# Editing an antibody against an ArsR family regulator

The target is an ArsR family transcriptional regulator from Candidatus Bathyarchaeota archaeon.

Target sequence: MNKLQEEDVLISIEDILSSRGRVRILKLLLEQEELNISAIMHKCALNYSAVVYHLGKLVEAGLVKEKRFGKIRIFKIDKNNPVNILLSRVFESLNRIDSSEYKVNDRY

Starting antibody Fv, numbered sequentially along each chain: VH: QVQLVQSGAEVKKPGASVKVSCKASGYTSTPSAIHWVRQAPGQGLEWMGWIYPEDGWTNYAQKFQGRVTMTRDTSISTAYMELSRLRSDDTAVYYCARYISIWSGGEFTENVYWGQGTLVTVSS VL: DIQMTQSPSSLSASVGDRVTITCRASQSIEDILNWYQQKPGKAPKLLIYAASNLQSGVPSRFSGSGSGTDFTLTISSLQPEDFATYYCQQDFGIPTTFGQGTKVEIK

Structure prediction before any mutation:
């Protein structure tokens, strides 16, 4: 099946994870499920153009969906995408590692 | 077609305030950010801040924090920039610029529409 | 704040010359960089958005390239109407910032 190869050409996980700003937005949405554009700008400290650009890539990749209520734009994690489930577990695991005590002398 | 028309030139004394308006014609419901940028005579472009009209959220350059206030009146499609405690080095042309950024059909596009500029002269 | 440094500050060129202007960011702005042209007494005009996308109505002799921290605006064959000052702008992080400008003058 060539579906996987087409996604690697158009949008790949390397492309998604290669942007610090895009990863911050994705991580935020994985934590809070949905936010409007203004809240994303505030919480990620990104300019309007940057937020629109990165959300567009996340929507194209199928990780985020846009909903509209009049002029208000809401962006929501696509729970049906298994990549989101894996990424959520990665971020949760990393948070546990960061908050746990580590052993300096046995990392050799 | 989006056009931005700014208020006319002003002459002010040091210590005064100025409020520049920026009215959009042909405005749509597309969300946008409005930036304020000034240019002193013979100098480059200096960003002052932006306002997001949907909720009135602002962000100011550190240099202007405490002296600048950006507001909007969405009912008349007009943004405002007020600069207080004017000094002679505030003499500049003040521009508004509307950033319209769109992701559609797998493509990012951006348009930036500039007002004609408002000369503010600060002299004693 | 993300500082934007343009090179050169000015240059002299003849009609038909290939002109290259560079812009360096003090930290990665990915590809969220705009190029503007400004003529005396006029507002700036957007030429390039997102580092490499040509704005509608801008002649194809203009092109942009780069990502991360190093960006280039190229005019492949300079025309008389291209003598102006050019600015880059990062719109990635708050605050947004402009380069100091590059004045392109007739030789």
């Amino acid at each position: 099946m060539n579906k996987l190869q087409e996604e690697d050409v158009l949008i790949s996980i390397e492309d998604i994870l290669s942007s610090r700003g895009r990863v911050r937005i994705l991580k935020l949405l994985l934590e809070q499920e949905e936010l409007n554009i203004s809240a994303i700008m505030h919480k990620c400290a990104l300019n309007y153009s940057a937020v629109v650009y990165h959300l567009g890539k996340l929507v194209e990749a199928g990780l985020v969906k846009e909903k509209r209520f009049g002029k208000i734009r809401i962006f929501k994690i696509d729970k049906n995408n298994p990549v989101n489930i894996l990424l959520s577990r990665v971020f949760e695991s990393l948070n546990r590692i960061d908050s746990s005590e580590y052993k300096v002398n046995d990392r050799y | 077609q989006v056009q931005l028309v700014q208020s006319g030139a002003e002459v002010k004394k040091p210590g005064a305030s100025v409020k520049v308006s920026c009215k959009a014609s042909g405005y749509t419901s597309t969300p946008s950010a409005i930036h304020w940028v000034r240019q002193a005579p013979g100098q480059g472009l200096e960003w002052m801040g932006w306002i997001y009209p949907e909720d009135g959220w602002t962000n100011y350059a550190q240099k202007f924090q405490g002296r600048v206030t950006m507001t909007r009146d969405t009912s008349i499609s007009t943004a405002y920039m007020e600069l207080s405690r004017l000094r002679s080095d505030d003499t500049a042309v003040y521009y508004c610029a509307r950033y319209i950024s769109i992701w559609s059909g797998g493509e990012f596009t951006e348009n930036v529409y500039w007002g004609q500029g408002t000369l503010v002269t600060v002299s004693s | 704040d993300i500082q934007m440094t343009q090179s050169p500050s000015s240059l002299s060129a003849s009609v038909g010359d290939r002109v290259t202007i560079t812009c360096r960011a003090s930290q990665s702005i990915e590809d969220i960089l705009n190029w503007y042209q400004q003529k005396p007494g006029k507002a700036p005009k957007l030429l390039i958005y997102a580092a490499s996308n040509l704005q509608s109505g801008v002649p194809s002799r203009f092109s942009g390239s780069g990502s991360g921290t190093d960006f280039t605006l190229t005019i492949s064959s300079l025309q008389p109407e291209d003598f102006a000052t050019y600015y880059c702008q990062q719109d990635f992080g708050i605050p947004t910032t402009f380069g100091q400008g590059t004045k392109v003058e007739i030789k």

All structures and outcomes here are model predictions, untested in the lab.

## The heavy-chain CDR3 and its neighboring loops

Step 1 is heavy-chain G106S, and its likely effect is that binding gets neither stronger nor weaker. Gly106 only grazes the target's Glu60, while serine brings a hydroxyl and forms a hydrogen bond with it. That bond may do little more than replace one with water. The starting design remains the reference, the best design so far.

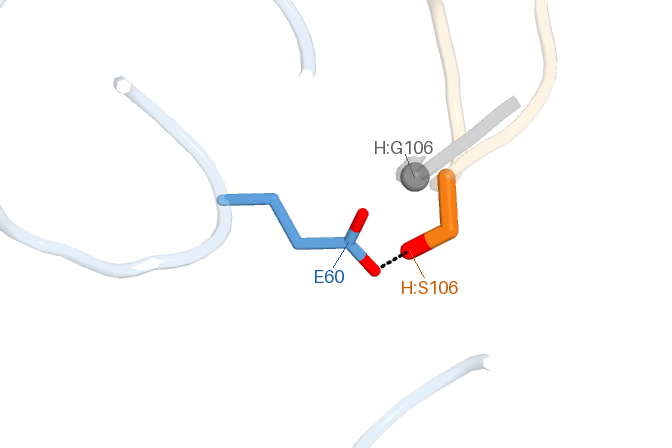
Heavy-chain G106S beside target Glu60, with the old side chain in gray, the new one in orange and target residues in blue. Here and below, any dashes link polar atoms that lie close in one sampled model; the discussion ignores those that don't recur across predictions.

Step 2 combines heavy-chain D55N/F108K with light-chain F92S, and here's the deal: this variant is predicted to bind far worse. In the reference, heavy-chain Asp55 hydrogen-bonds to target Ser38, heavy-chain Phe108 rests against target Val52 and Tyr53, and light-chain Phe92 covers target Leu46. The variant cannot be placed reliably, so its contacts are unknown. Trading both aromatic rings for polar side chains is a plausible cost, but no single edit can be blamed.

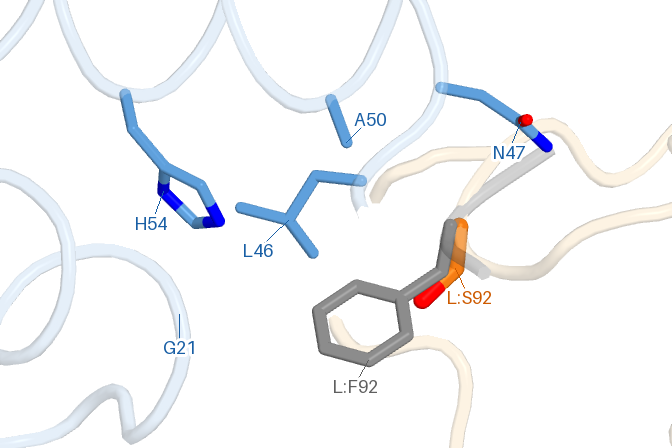
Light-chain F92S with target Gly21, Leu46 and Asn47.

In step 3, our model suggests that heavy-chain W103F enhances recognition of the target. Trp103 lies along a target helix at Gly56, Lys57 and Glu60, hydrogen-bonding to the Gly56 backbone. Phenylalanine gives up that bond and the Glu60 contact, but stays against Gly56 and Lys57 and picks up Tyr53. Glycine leaves a flat spot on a helix, and the smaller ring may settle there more comfortably. W103F joins the reference.

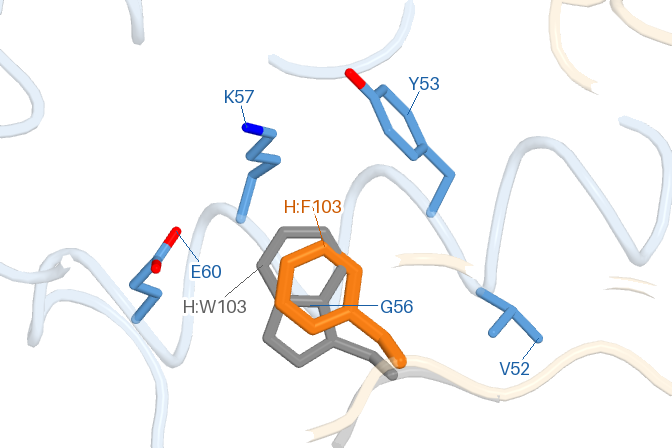
Heavy-chain W103F with target Tyr53, Gly56, Lys57 and Glu60.

Against that reference, step 4's heavy-chain T30I/W57N/F108Q is predicted to leave the antibody a far poorer binder. Ile30 gains a contact with target Arg73, but Asn57 hardly reaches target Ser38 and His42, where tryptophan sat. Gln108 keeps target Val52 while losing Ser49 and Tyr53, and heavy-chain Phe103 also leaves Tyr53. The lost aromatic packing probably outweighs the gains, and the edits are dropped.

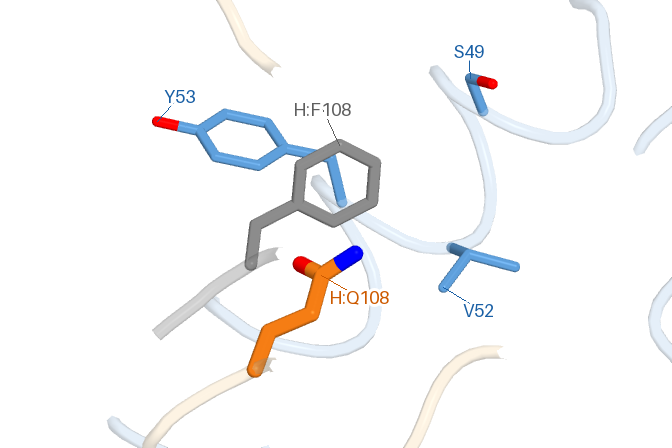
Heavy-chain F108Q with target Ser49, Val52 and Tyr53.

Given heavy-chain W57Y/E110L in step 5, the model expects improved binding. Tyr57 keeps tryptophan's contacts with target Ser38 and His42, adds Met41, and hydrogen-bonds to His42. A ring with a hydroxyl seems well suited to this partly greasy, partly polar patch. Leu110 gives up glutamate's hydrogen bond to target Ser49, though it also removes a charge that may be costly to bury. Either edit could be responsible, and both enter the reference.

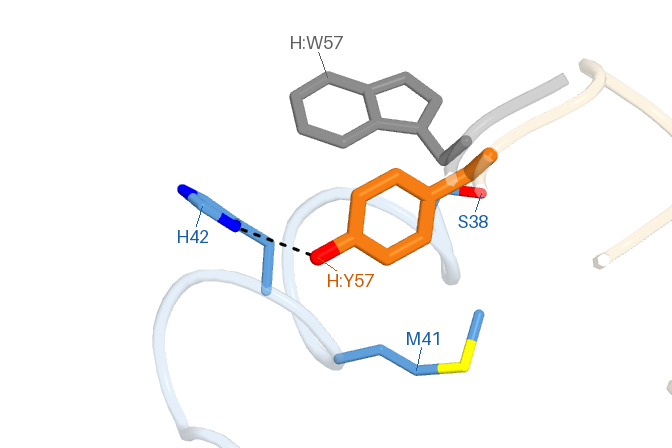
Heavy-chain W57Y with target Ser38, Met41 and His42.

## Around target Asn47 and its flanking helices

Taken together, step 6's heavy-chain F103L and light-chain I94N appear to strongly disfavor binding in the model. Leu103 holds only target Gly56, losing the ring's contacts with Tyr53 and Lys57. Light-chain Ile94 nestles against the target loop at Ala45, Leu46 and Asn47, with a backbone hydrogen bond to Ala45, whereas polar Asn94 merely skims it. Both edits thin the hydrophobic packing, which may explain the drop. Neither is kept.

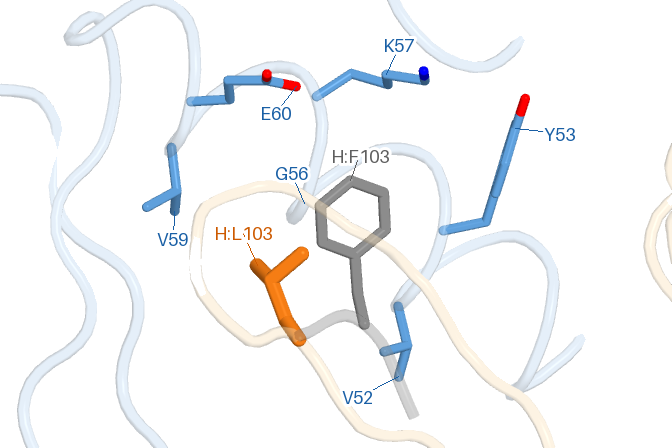
Heavy-chain F103L with target Tyr53, Gly56 and Lys57.

The likely effect of step 7, light-chain F92D, is that predicted binding stays about where it is. Aspartate loses the ring's contacts with target Gly21 and Leu46 but preserves the backbone-to-backbone hydrogen bond with Asn47. The main chain may matter more here than the side chain. The reference keeps Phe92.

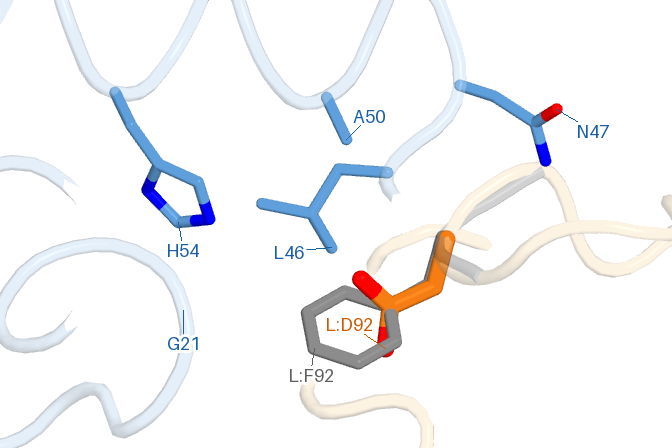
Light-chain F92D with target Gly21, Leu46 and Asn47.

Here's the deal with step 8, heavy-chain A33D/Y57W/F103W: it is expected to bind far worse. Ala33 sits against target Tyr48, and aspartate adds hydrogen bonds to Tyr48 and Ser49, possibly at the price of burying a charge. The tryptophans reverse earlier edits: Trp57 loses the target Ser38 contact and the His42 hydrogen bond, while Trp103 adds a contact with target Glu60. New contacts evidently do not guarantee a better design, and the set is discarded.

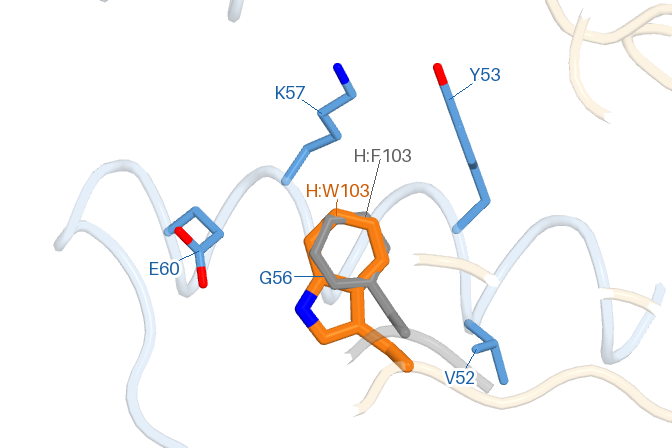
Heavy-chain F103W with target Tyr53, Gly56, Lys57 and Glu60.

For step 9, our model suggests that heavy-chain Y57R/L110R severely hinders recognition. Tyr57 normally covers target Ser38, Met41 and His42, while Leu110 just brushes target Ser49. No trustworthy arrangement emerges for the variant, so new contacts cannot explain the result. Long, positively charged side chains may be hard to accommodate against a face that already carries lysines and arginines. The reference stands.

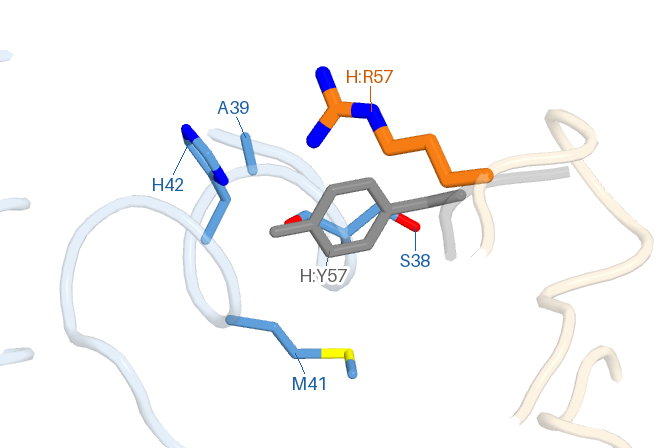
Heavy-chain Y57R with target Ser38, Ala39, Met41 and His42.

## The target's Ser38 and Lys71 region

Taken on its own, step 10's heavy-chain S29E appears binding-neutral in the model. Ser29 has no consistent partner on the target, and glutamate only just reaches target Lys71. Opposite charges attract, but such a glancing encounter is probably screened by water. The edit is not carried forward.

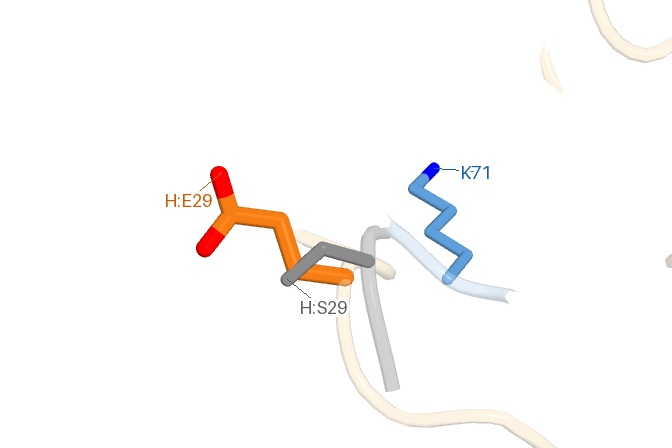
Heavy-chain S29E near target Lys71, with the old binder laid onto the new pose.

Given heavy-chain W50H/D55E/S101P in step 11, the model expects binding to improve. Asp55 hydrogen-bonds only to target Ser38. Glutamate, one carbon longer, keeps that bond, adds others to target Asn36 and the Ser38 backbone, and leans on Ile72. Pro101 loses serine's hydrogen bond to target Ser49 but still fits against Tyr48, Ser49 and Val52, and may stiffen its loop. His50 largely gives up tryptophan's hold on target Met41 and Asn47.

Glutamate's reach is an appealing explanation, but no variant isolates it. All three edits pass into the reference.

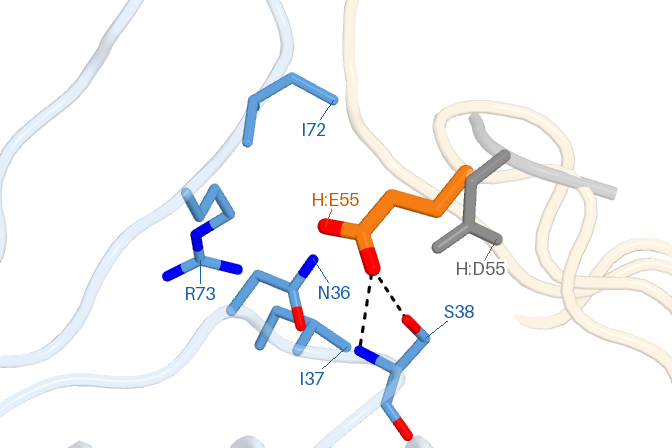
Heavy-chain D55E with target Asn36, Ser38 and Ile72.

Against the updated reference, step 12's heavy-chain E54D/Y57N with light-chain I32F is predicted to leave binding essentially unchanged. Heavy-chain Asp54 touches target Lys71 as glutamate did. Asn57 hydrogen-bonds to target Ser38 but lets go of Met41 and His42. Meanwhile, light-chain Phe32 extends beyond isoleucine's contact with target Ala50 to Ser49, Tyr53 and His54. A gain on the light chain may be offsetting a loss on the heavy chain. None of these edits is adopted.

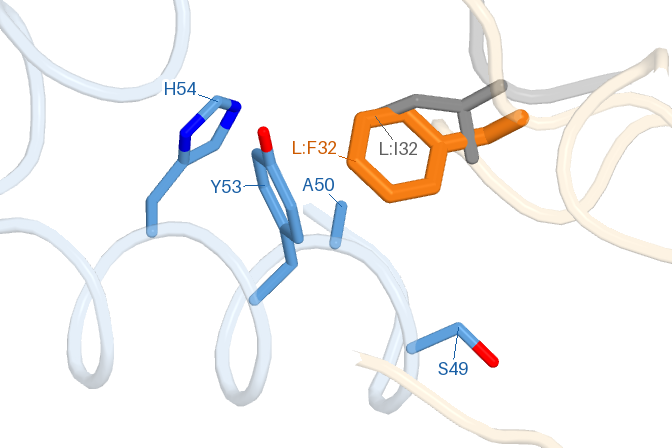
Light-chain I32F with target Ser49, Ala50, Tyr53 and His54.

The likely effect of heavy-chain Y57Q, step 13, is weaker predicted binding. Like asparagine, glutamine hydrogen-bonds to target Ser38 and abandons Met41 and His42. Nearby, heavy-chain Glu55 loses its bonds to target Asn36 and the Ser38 backbone. This lone edit suggests that tyrosine both covers the helix and helps position its neighbor, and it fits the idea that other edits compensated in step 12. Tyr57 stays.

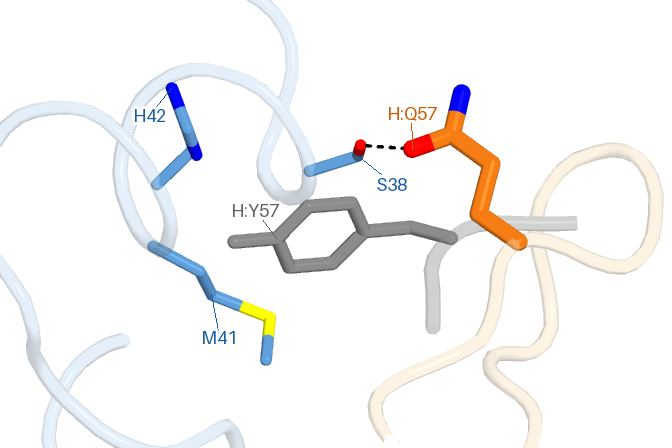
Heavy-chain Y57Q with target Ser38, Met41 and His42.

## The CDR1 and CDR3 loops of both chains

Step 14 pairs heavy-chain I102Y with light-chain F92M, and the deal here is that modelled binding is about the same. Heavy-chain position 102 only grazes target Val52 with either side chain. Light-chain Met92, like aspartate earlier, loses target Gly21 and Leu46 while retaining the backbone bond to Asn47, again pointing to a main-chain role. The reference is unchanged.

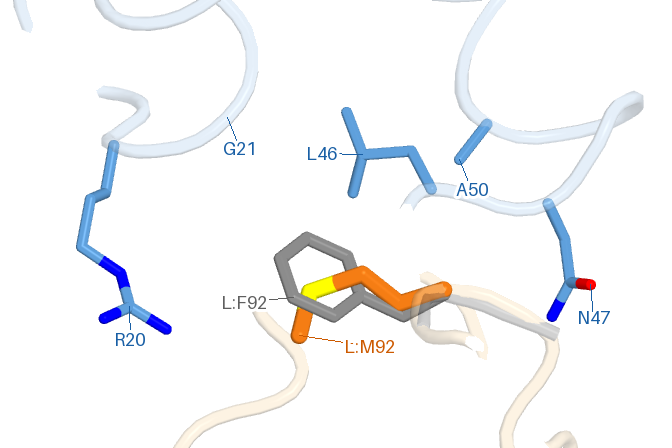
Light-chain F92M with target Gly21, Leu46 and Asn47.

In step 15, our model suggests that heavy-chain I102Y alone does not appreciably affect recognition. Tyrosine makes no more of target Val52 than isoleucine does, and heavy-chain Phe103 loses its contact with target Glu60 at no evident cost. A larger ring probably offers little when it has no surface to lie on. Ile102 remains.

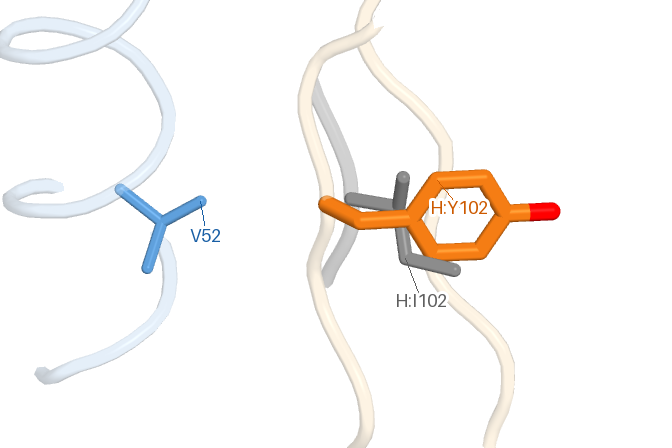
Heavy-chain I102Y beside target Val52.

Compared with the reference, step 16's heavy-chain P31Y is predicted to give an about equally good binder. Pro31 makes only faint contact with target Tyr48 and Arg73. Tyr31 lies against target Arg68, Lys71 and Arg73 and hydrogen-bonds to the Lys71 backbone. These added contacts do not explain the flat result, although restraining such flexible side chains may cost as much as it returns. The edit is left out.

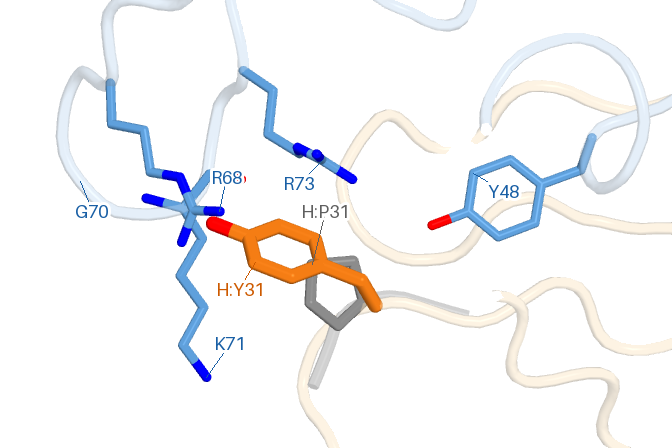
Heavy-chain P31Y with target Tyr48, Arg68, Lys71 and Arg73.

Given light-chain E30H/D91S in step 17, the model expects greatly diminished binding. Glu30 hydrogen-bonds to target Ser19 and His54 and to the backbone of Arg20 and Gly21. That backbone begins a helix, where free amide groups typically welcome a carboxylate. Histidine retains only a contact with Ser19. Ser91, shorter than aspartate, loses the hydrogen bond to target Ser49. These lost polar anchors probably account for the decline, though their shares cannot be separated. Both acids stay in the reference.

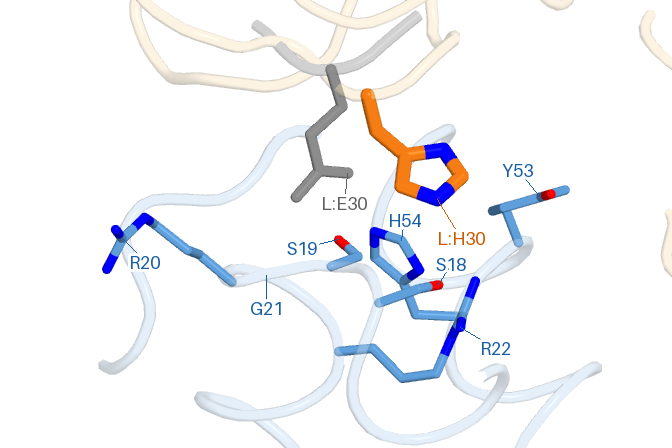
Light-chain E30H with target Ser19, Arg20, Gly21 and His54.

Taken as a set, step 18's heavy-chain Y57R/Y99N and light-chain G93F appear to disfavor binding in the model. Arg57 keeps only target Ser38, and heavy-chain position 99 remains marginal to target Tyr48 and Ser49. Light-chain Phe93 loses glycine's backbone hydrogen bond to target Asn47, perhaps because a bulky side chain reshapes the turn. That loss and the uncovering of target Met41 and His42 are both plausible causes. The edits are dropped.

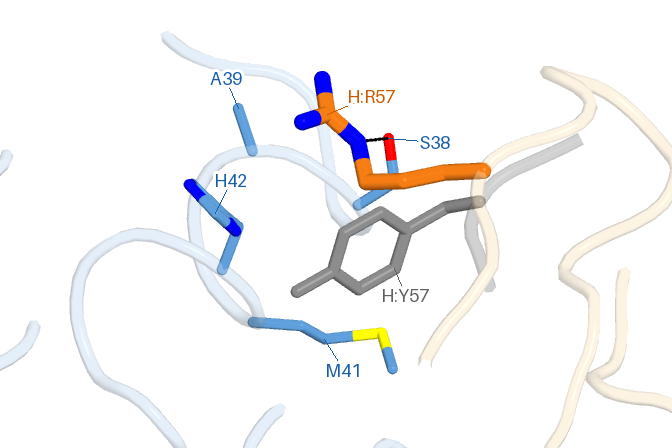
Heavy-chain Y57R with target Ser38, Ala39, Met41 and His42.

## The whole interface

The best design overall comes from step 11. It carries heavy-chain W50H/D55E/W57Y/S101P/W103F/E110L with the original light chain, and is predicted to bind far better than the start, with a confidently modelled interface.

Final sequence: VH: QVQLVQSGAEVKKPGASVKVSCKASGYTSTPSAIHWVRQAPGQGLEWMGHIYPEEGYTNYAQKFQGRVTMTRDTSISTAYMELSRLRSDDTAVYYCARYIPIFSGGEFTLNVYWGQGTLVTVSS VL: DIQMTQSPSSLSASVGDRVTITCRASQSIEDILNWYQQKPGKAPKLLIYAASNLQSGVPSRFSGSGSGTDFTLTISSLQPEDFATYYCQQDFGIPTTFGQGTKVEIK

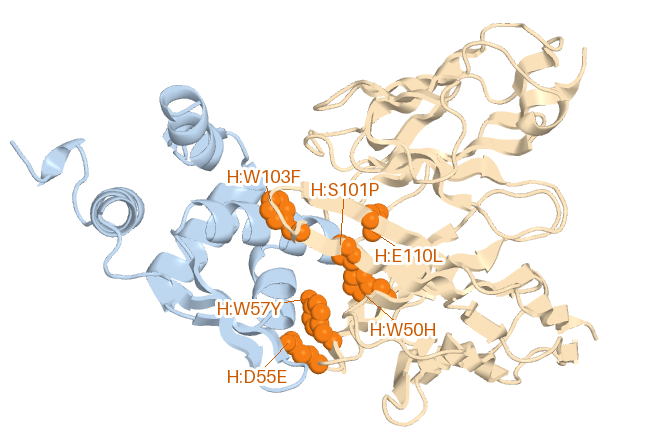
The final complex, with the target in pale blue, the binder in pale orange and side chains that differ from the start as orange spheres.

On the heavy chain, the predictions favor medium-sized aromatic rings against the target's helices. The clearest cases, each backed by a single edit, are Phe103 over target Tyr53, Gly56 and Lys57, and Tyr57 over target Ser38, Met41 and His42. Grouped edits also support heavy-chain Glu55 reaching target Asn36 and Ser38, compact Ala33 and Pro101 against target Tyr48, and Phe108 against target Tyr53.

On the light chain, they favor keeping the acids Glu30, at the helix beginning with target Arg20, and Asp91, beside target Ser49. Positions 92 to 94 hold the target's Ala45 to Asn47 loop through backbone hydrogen bonds. Position 92 accepts aspartate or methionine, while tiny Gly93 and hydrophobic Ile94 seem worth preserving, again judging from grouped edits.

The predictions argue against trading the heavy-chain rings at 57, 103 and 108 for smaller, polar or positively charged side chains, and against stripping the light-chain acids. They offer little reward for extra bulk or contacts at heavy-chain positions 29, 31, 102 and 106. What they favor is well-fitted rings on the helices, carboxylates that reach their partners, and undisturbed backbone pairing along the target loop.